Changing a nanobody against a DM2 domain

The target was a small DM2 domain-containing protein from Erythrobacteraceae. Its site was a mostly helical surface, bordered by loops, that mixed hydrophobic side chains with polar and charged ones.

Target sequence: MAGKNNALQKPVNVSSELQAVIGVATATRAQVTSKVWEYIKANGLQDSKDKRQINPDAKLGAVVGKDQLSMFKMTAAVSKHLS

Starting nanobody: QVQLQESGGGLVQPGGSLRLSCAASGRTGIIIESSWFRQAPGKEREFVATALWLIGITFYADSVQGRFTVSRDNAKNTVYLQMNSLKPEDTAVYYCAIGVYTDDGDLYEYWGQGTQVTVSS

Here is the predicted structure of the unmutated complex.
């Protein structure tokens, strides 16, 4: 039973804007997701009424836009900063 | 592509339990995120529960915390919402959404059609 695919195992390059959020220049997609969520929790960026909604600060906003967005759309926006 | 089939809704008395299923079929890749939402008549859709499978985090709306649990069966590509101690205010159409990484590293979001849950005596 497959628990992984090649995309999750491969290191990717991190844009300079995303490096300001997660502090690394390369990581796997799983590591990027984990580090972004560490940043979100440390900075209180989840919406108080709907925990799936993210209210970006300036640093995260440079990556995902400044407006509130769902965690899924945030993950999609973050993936555009990986190469 | 991926099709989601929700099931397990129905009529239940207050205090009862239901388990909703969200089965993914087609070329699914790996489910990395799963969410449940609900919408009662005349109300906005609200968040119920989310699991971030890659990092093992789950979180719930305050109104369902301690009563609802998200789980999955990767072999069946199915996500579940166990709903216990149901109340009339849980009455709504419940929707699932999943985030999937493909073999090519693309991320896709898929939504189900909804399943009705009615809690009344």
């Amino acid at each position: 039973m497959a628990g992984k695919n090649n995309a999750l195992q491969k290191p990717v390059n991190v844009s300079s804007e995303l490096q300001a959020v997660i502090g690394v220049a390369t990581a796997t997609r799983a590591q990027v997701t984990s580090k972004v969520w560490e940043y979100i929790k440390a900075n209180g960026l989840q919406d108080s009424k709907d925990k799936r909604q993210i209210n970006p600060d300036a640093k995260l906003g440079a990556v995902v836009g400044k407006d509130q967005l769902s965690m899924f759309k945030m993950t999609a926006a973050v993936s555009k900063h990986l190469s | 592509q991926v099709q989601l089939q929700e099931s397990g809704g129905g009529l239940v008395q207050p205090g009862g339990s239901l388990r909703l299923s969200c089965a993914a079929s087609g070329r699914t890749g790996i489910i990395i995120e799963s969410s449940w939402f609900r919408q009662a008549p005349g109300k906005e859709r609200e968040f119920v529960a989310t699991a971030l499978w890659l990092i093992g985090i789950t979180f719930y709306a305050d109104s369902v915390q301690g009563r609802f649990t998200v789980s999955r069966d990767n072999a069946k590509n199915t996500v579940y919402l166990q709903m216990n101690s149901l109340k009339p205010e849980d009455t709504a159409v419940y929707y699932c959404a999943i985030g999937v990484y493909t073999d090519d590293g693309d991320l896709y979001e898929y939504w189900g059609q909804g399943t009705q849950v009615t809690v009344s005596s």

Residues are numbered sequentially along each chain, not by an antibody scheme. All structures and effects on binding described here came from computation rather than experiment. At the start, the binder's CDR2 lay against target W37 and M71, its CDR3 reached target L8, R29, F72 and T75, and its framework met target K51 and R52. Each step was made on the best design so far, called the parent sequence, and compared with it.

The first step was I30S in CDR1, where the isoleucine had rested against target N5. The binding outlook for I30S was likely positive, and the change was kept. Serine still touched N5, so no new partner explained the gain, though a small polar side chain may have sat more comfortably beside that asparagine.

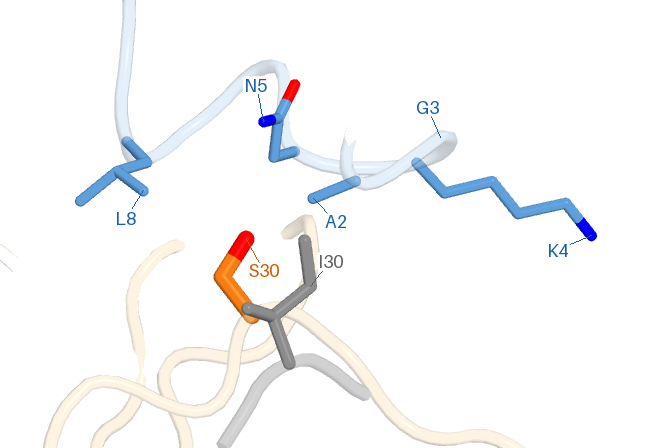
I30S near target N5 and L8, with the old side chain in gray, the new one in orange and target residues in blue. Throughout, dashed lines are the polar contacts of just the one model drawn; a bond that most other predictions lack is treated as absent in the text.

Next came L52K+D104Y. The binder's L52, in CDR2, had packed against target W37 and M71, while D104 in CDR3 had only grazed target A7. Per the model, binding moved sharply downward, and the parent sequence stayed. The variant could not be placed reliably on the target. Pressing a charged lysine against two hydrophobic residues was a plausible cause, but the two changes were not tested separately.

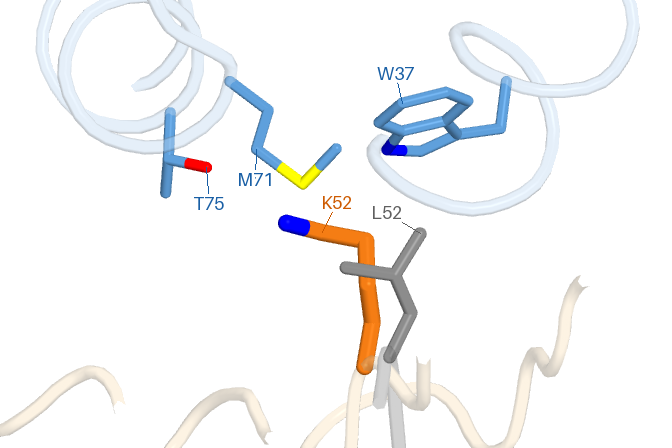
L52K beside target W37, M71 and T75.

L107P changed a CDR3 leucine that had lain against target F72, T75 and A76. Due to L107P, the predicted interaction was reinforced, and proline joined the parent sequence. It touched target F72, A76 and S79, and the backbone of nearby binder G105 gained a hydrogen bond to target R29, although binder T50 lost contact with target M71. Proline restricts backbone motion, so it may have held the loop in a shape suited to this helix.

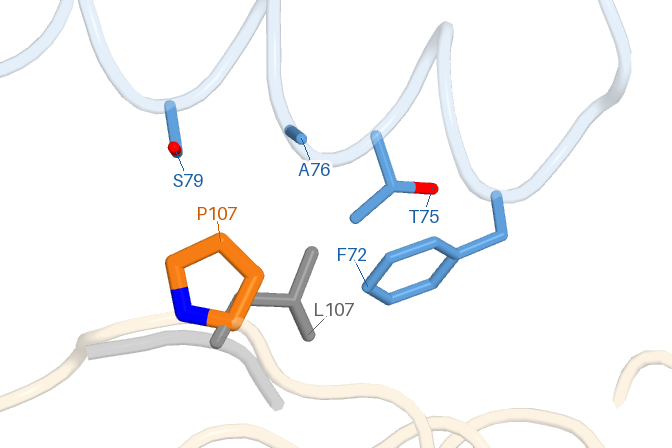
L107P with target F72, T75, A76 and S79.

The following step was T50N+F59Y+Y101W. In the binder, T50 had hydrogen-bonded to target R52, F59 had packed against target K51, R52 and M71, and Y101 against target L8 and R29. The computed result was much weaker binding, and the changes were dropped. No dependable pose emerged. All three enlarged residues already in contact, so crowding was possible, but none could be singled out.

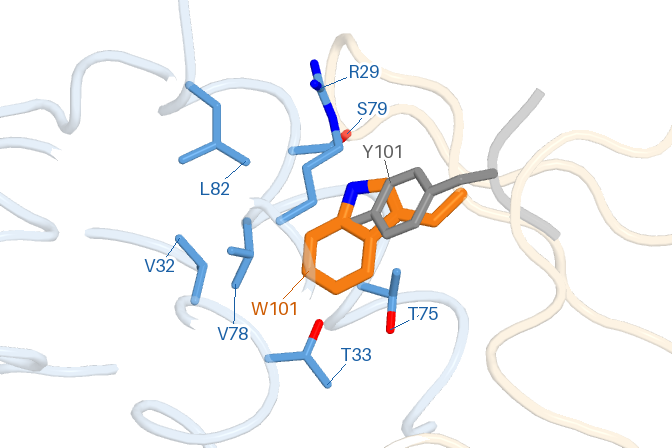
Y101W laid onto the earlier design's pose, near target R29, T33, T75 and S79.

I57T changed a CDR2 isoleucine that had leaned on target K41. Introduced into the binder, it improved the predicted affinity and was carried forward. Threonine formed a hydrogen bond with K41, while binder E33 lost contact with target F72. Threonine keeps isoleucine's branched shape but adds a hydroxyl, which probably made it a better neighbor for the lysine's charged tip.

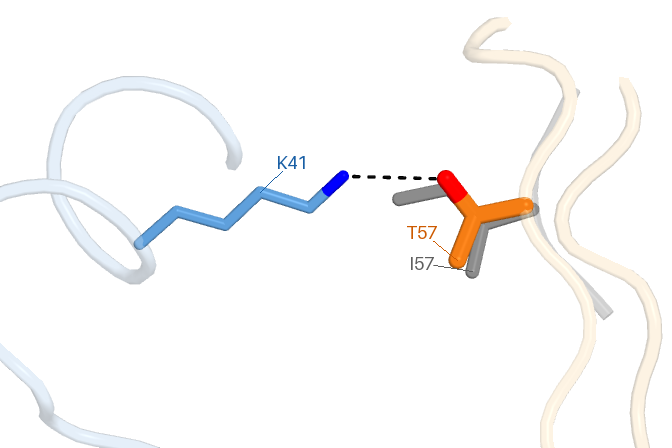
I57T next to target K41.

Y101F removed the hydroxyl from a CDR3 tyrosine that by then packed against target R29 and T75. Following Y101F, modelled binding was essentially unaltered, so the parent sequence kept tyrosine. Phenylalanine held both contacts and added target L8, while binder P107 lost target F72. The ring, rather than the hydroxyl, seemed to do most of the work at this stage.

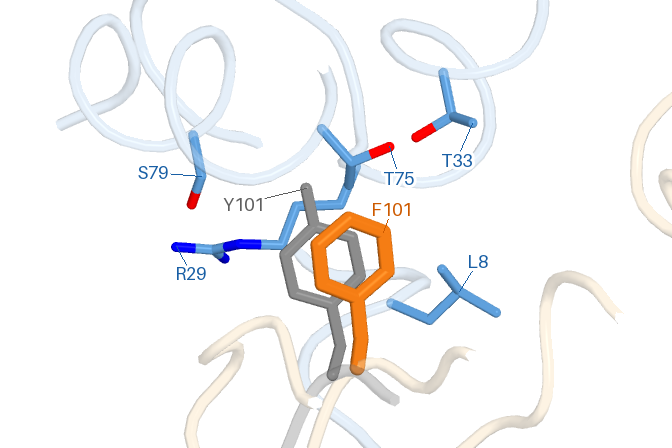
Y101F among target L8, R29, T33 and T75.

Then came T57I+Y101L+Y108E. The binder's T57 had hydrogen-bonded to target K41, Y101 had rested on target R29 and T75, and Y108 had only brushed target F72. The binding outlook was strongly negative, and the variant, which had no trustworthy pose, was set aside. It undid an earlier gain, removed an aromatic ring from the interface and put a charge near a phenylalanine. Any of these could have contributed.

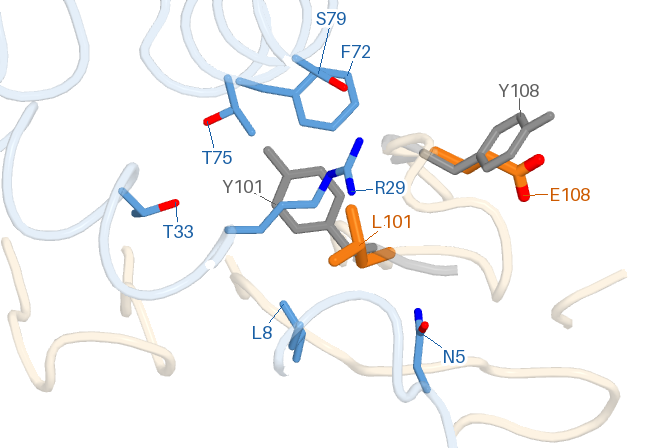
Y101L and Y108E, with target residues including R29, F72 and T75.

In S30I+I32F+D106E, binder S30 had hydrogen-bonded to target N6 and touched target L8, I32 had scarcely reached target L8 and T75, and D106 had lacked a steady partner. Per the model, binding moved upward, and this became the parent sequence. The pose shifted. Binder I30 packed against target L8, F32 against target F72 and T75, and E106 hydrogen-bonded to target S79. Binder Y101 gained a hydrogen bond to target T33 but left T75, and binder L54 left target L8.

The larger ring at position 32 may have filled space that isoleucine could not, though the credit belonged to all three changes together. Position 30 had returned to its starting residue, a reminder that a side chain's value can depend on its surroundings.

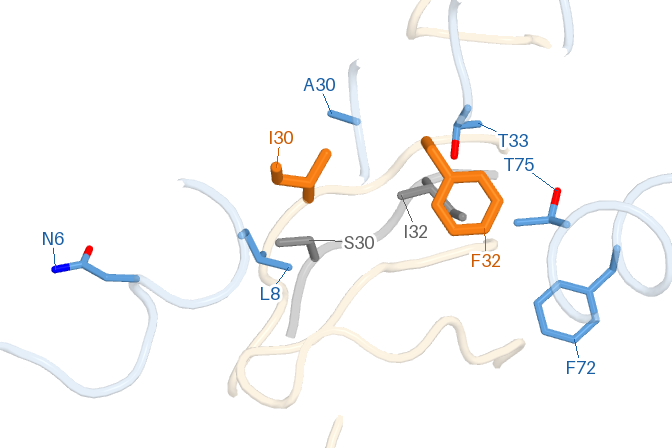
S30I and I32F near target N6, L8, F72 and T75.

D103Q removed the charge from a CDR3 aspartate that had made only glancing contact with target K4 and A7. The predicted interaction was largely undisturbed by D103Q, and the parent sequence stood. Glutamine merely skimmed target N6, A7 and L8, and binder E106 lost its hydrogen bond to target S79. Neither side chain appeared to engage the target enough to matter much.

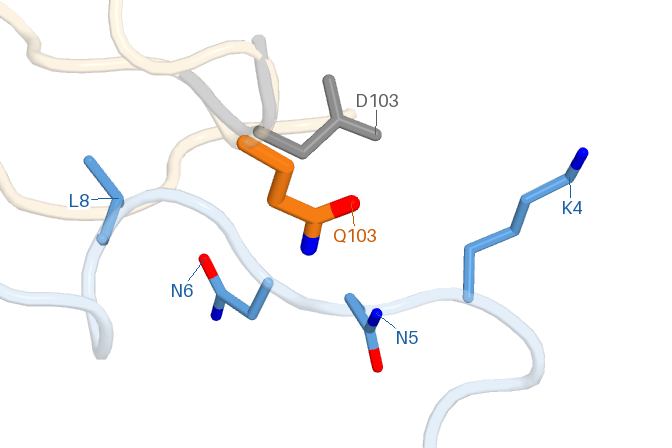
D103Q near target K4, N5, N6 and L8.

L52P replaced the CDR2 leucine that spanned target W37 and M71. Computed binding was far weaker, and leucine stayed. Proline retained W37 but lost M71. Elsewhere, binder E33 picked up target M71 and binder F59 traded target R52 for W37 and Q46, while the contacts of binder E106 with target S79 and binder P107 with target F72 disappeared. Proline probably lacked leucine's reach and may have distorted the backbone. Together with the lysine variant, this suggested a need for a hydrophobic side chain long enough to bridge both partners.

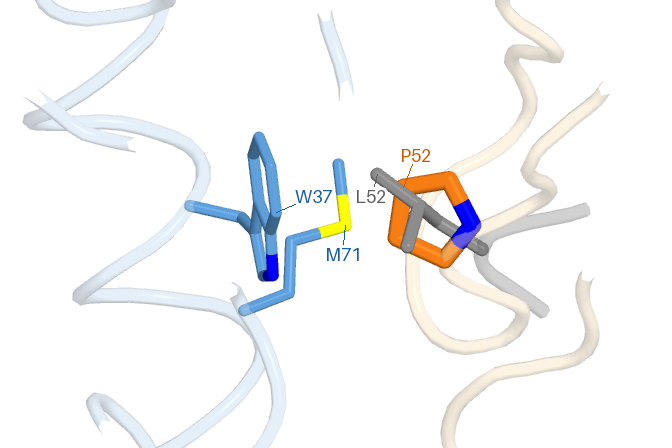
L52P with target W37 and M71.

The next step was T28I+D103Q. Binder T28, in CDR1, had no consistent target contact, and D103 lay at the fringe of target K4 and A7. Introduced together, the changes improved the predicted affinity, and both were kept. The backbone of Q103 hydrogen-bonded to that of target A7, binder E106 again lost target S79, and I28 still had no steady partner. Because D103Q alone had been neutral on the same parent sequence, the gain seemed to require T28I, by itself or in combination. The contacts did not explain how it acted.

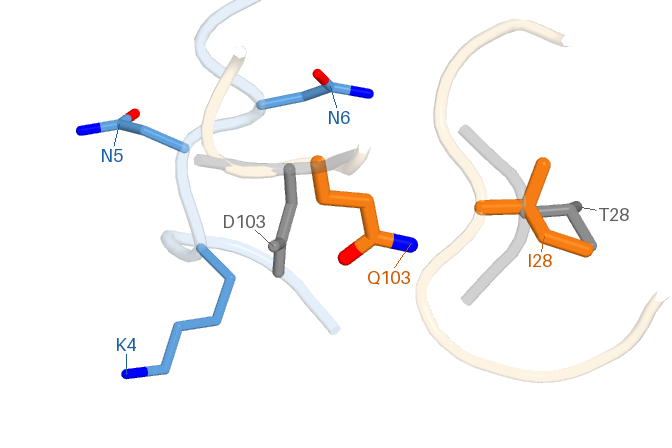
D103Q and T28I, with target K4, N5 and N6.

G105E+P107Q altered two CDR3 residues. The backbone of G105 had hydrogen-bonded to target R29, and P107 had sat against target F72 and S79. Following these changes, predicted binding was greatly reduced, and both were discarded. No reliable placement was found. Glycine permits unusual backbone angles and proline fixes particular ones, so replacing both may have disrupted the loop's shape.

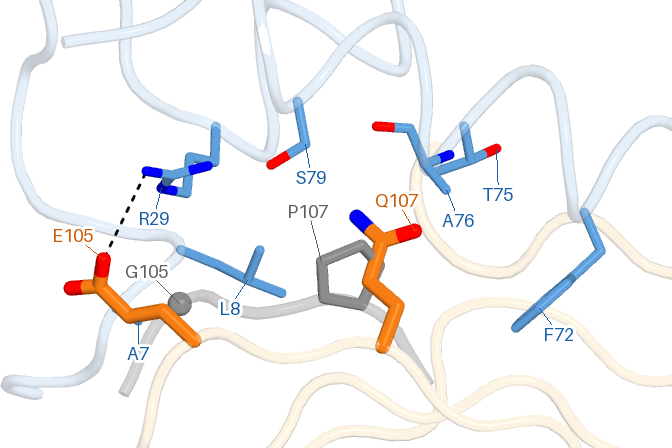
P107Q and G105E near target R29, F72 and S79.

P107F put an aromatic ring in place of the proline that touched target F72 and S79. Its binding outlook was strongly negative, so proline remained. Phenylalanine contacted target F72, T75 and A76, but the pose moved. Binder F32 exchanged target F72 for T33, binder L54 lost target T33, and binder F59 lost target R52. Binder E33 gained contact with target F72 and a hydrogen bond to T75, evidently without compensating. The bulky ring may have displaced the surrounding interface.

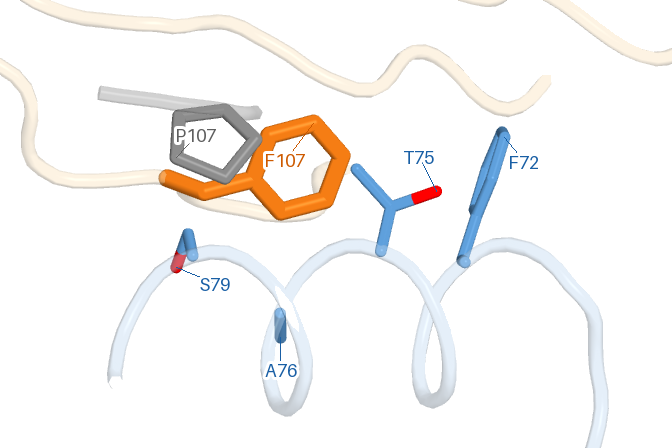
P107F against target F72, T75, A76 and S79.

I55R changed a CDR2 isoleucine that had packed against target S34, W37 and E38. Per the model, binding moved steeply downward, and the change was not kept. Arginine touched the same three residues, so the contacts alone did not account for the loss. No salt bridge with E38 appeared, and the cost of partly burying a flexible, charged side chain beside W37 may have gone unpaid.

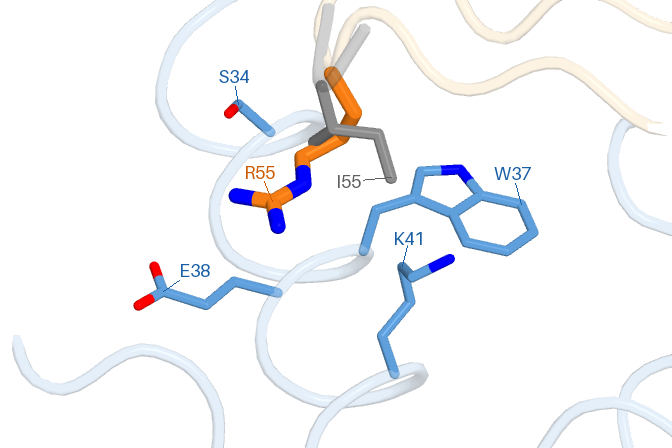
I55R beside target S34, W37, E38 and K41.

P107Q was then tried alone, again replacing the proline against target F72 and S79. Due to P107Q, the modelled interaction was severely undermined, and the parent sequence was retained. Glutamine touched target F72, T75 and A76, while binder F32 lost target F72. This change was thus enough for a large loss without G105E. Leucine, phenylalanine and glutamine had each fared worse than proline, pointing to its compact shape and constrained backbone more than to hydrophobicity alone.

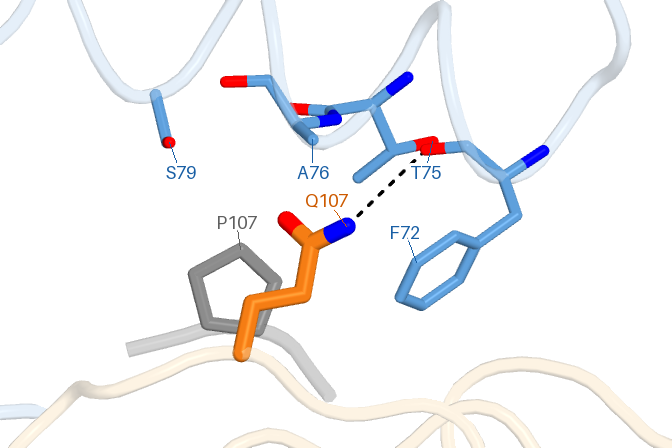
P107Q with target F72, T75, A76 and S79.

In L54F+F59L+G105R, binder L54 had packed against target A30 and T33, F59 against target K51 and R52, and G105 had made its backbone hydrogen bond to target R29. Computed binding was much weaker, and the changes were dropped. F54 kept the same partners, L59 touched target K51 and M71, and binder F37 lost target R52. Binder R105 pressed against target R29, bringing two positive charges together. That repulsion and the reduced packing on R52 were both plausible causes, but neither was isolated.

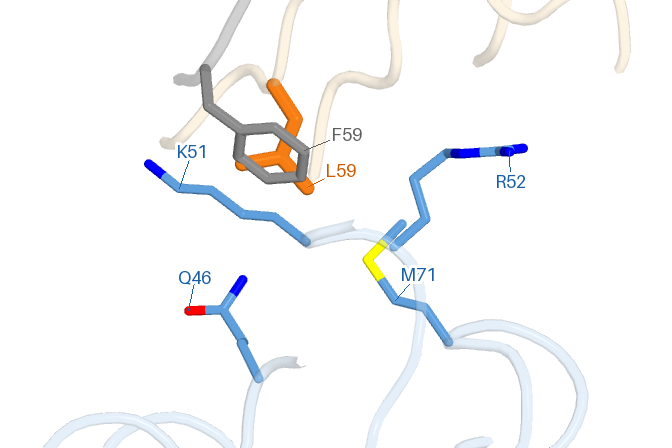
F59L near target Q46, K51, R52 and M71.

The best design overall was T28I+I32F+I57T+D103Q+D106E+L107P relative to the start. It had a confidently modelled interface and was predicted to bind far better than the starting nanobody.

Final sequence: QVQLQESGGGLVQPGGSLRLSCAASGRIGIIFESSWFRQAPGKEREFVATALWLIGTTFYADSVQGRFTVSRDNAKNTVYLQMNSLKPEDTAVYYCAIGVYTQDGEPYEYWGQGTQVTVSS

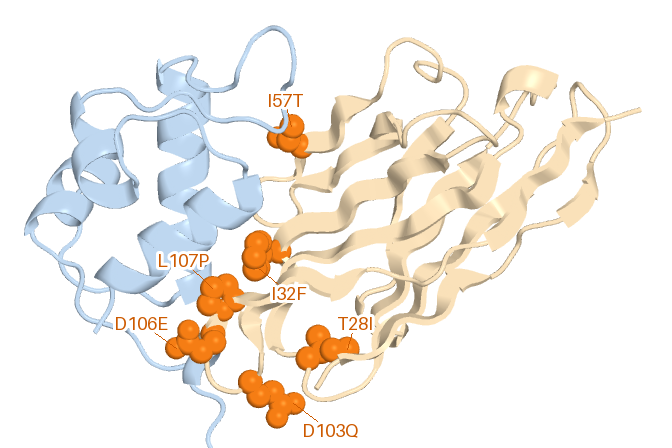
The final complex, with the target in pale blue, the binder in pale orange and side chains that differ from the start as orange spheres.

For this target, the predictions favored hydrophobic CDR2 side chains, with binder L52 bridging target W37 and M71 and binder I55 also covering W37. They favored a compact, rigid proline at binder position 107 against target F72 and S79. An aromatic ring of tyrosine or phenylalanine size suited binder position 101 beside target L8 and R29. A small polar residue helped at position 57, although its bond to target K41 was not among the final contacts.

Less certain, because they were never changed alone, were binder F32 against target F72 and T75, L54 against target A30 and T33, F59 against target K51 and R52, and G105 with its backbone bonded to target R29. The predictions argued against proline at binder position 52, arginine at 55, and phenylalanine or glutamine at 107. More tentatively, they disfavored lysine at 52 and any charged replacement for G105, including a positive charge facing target R29.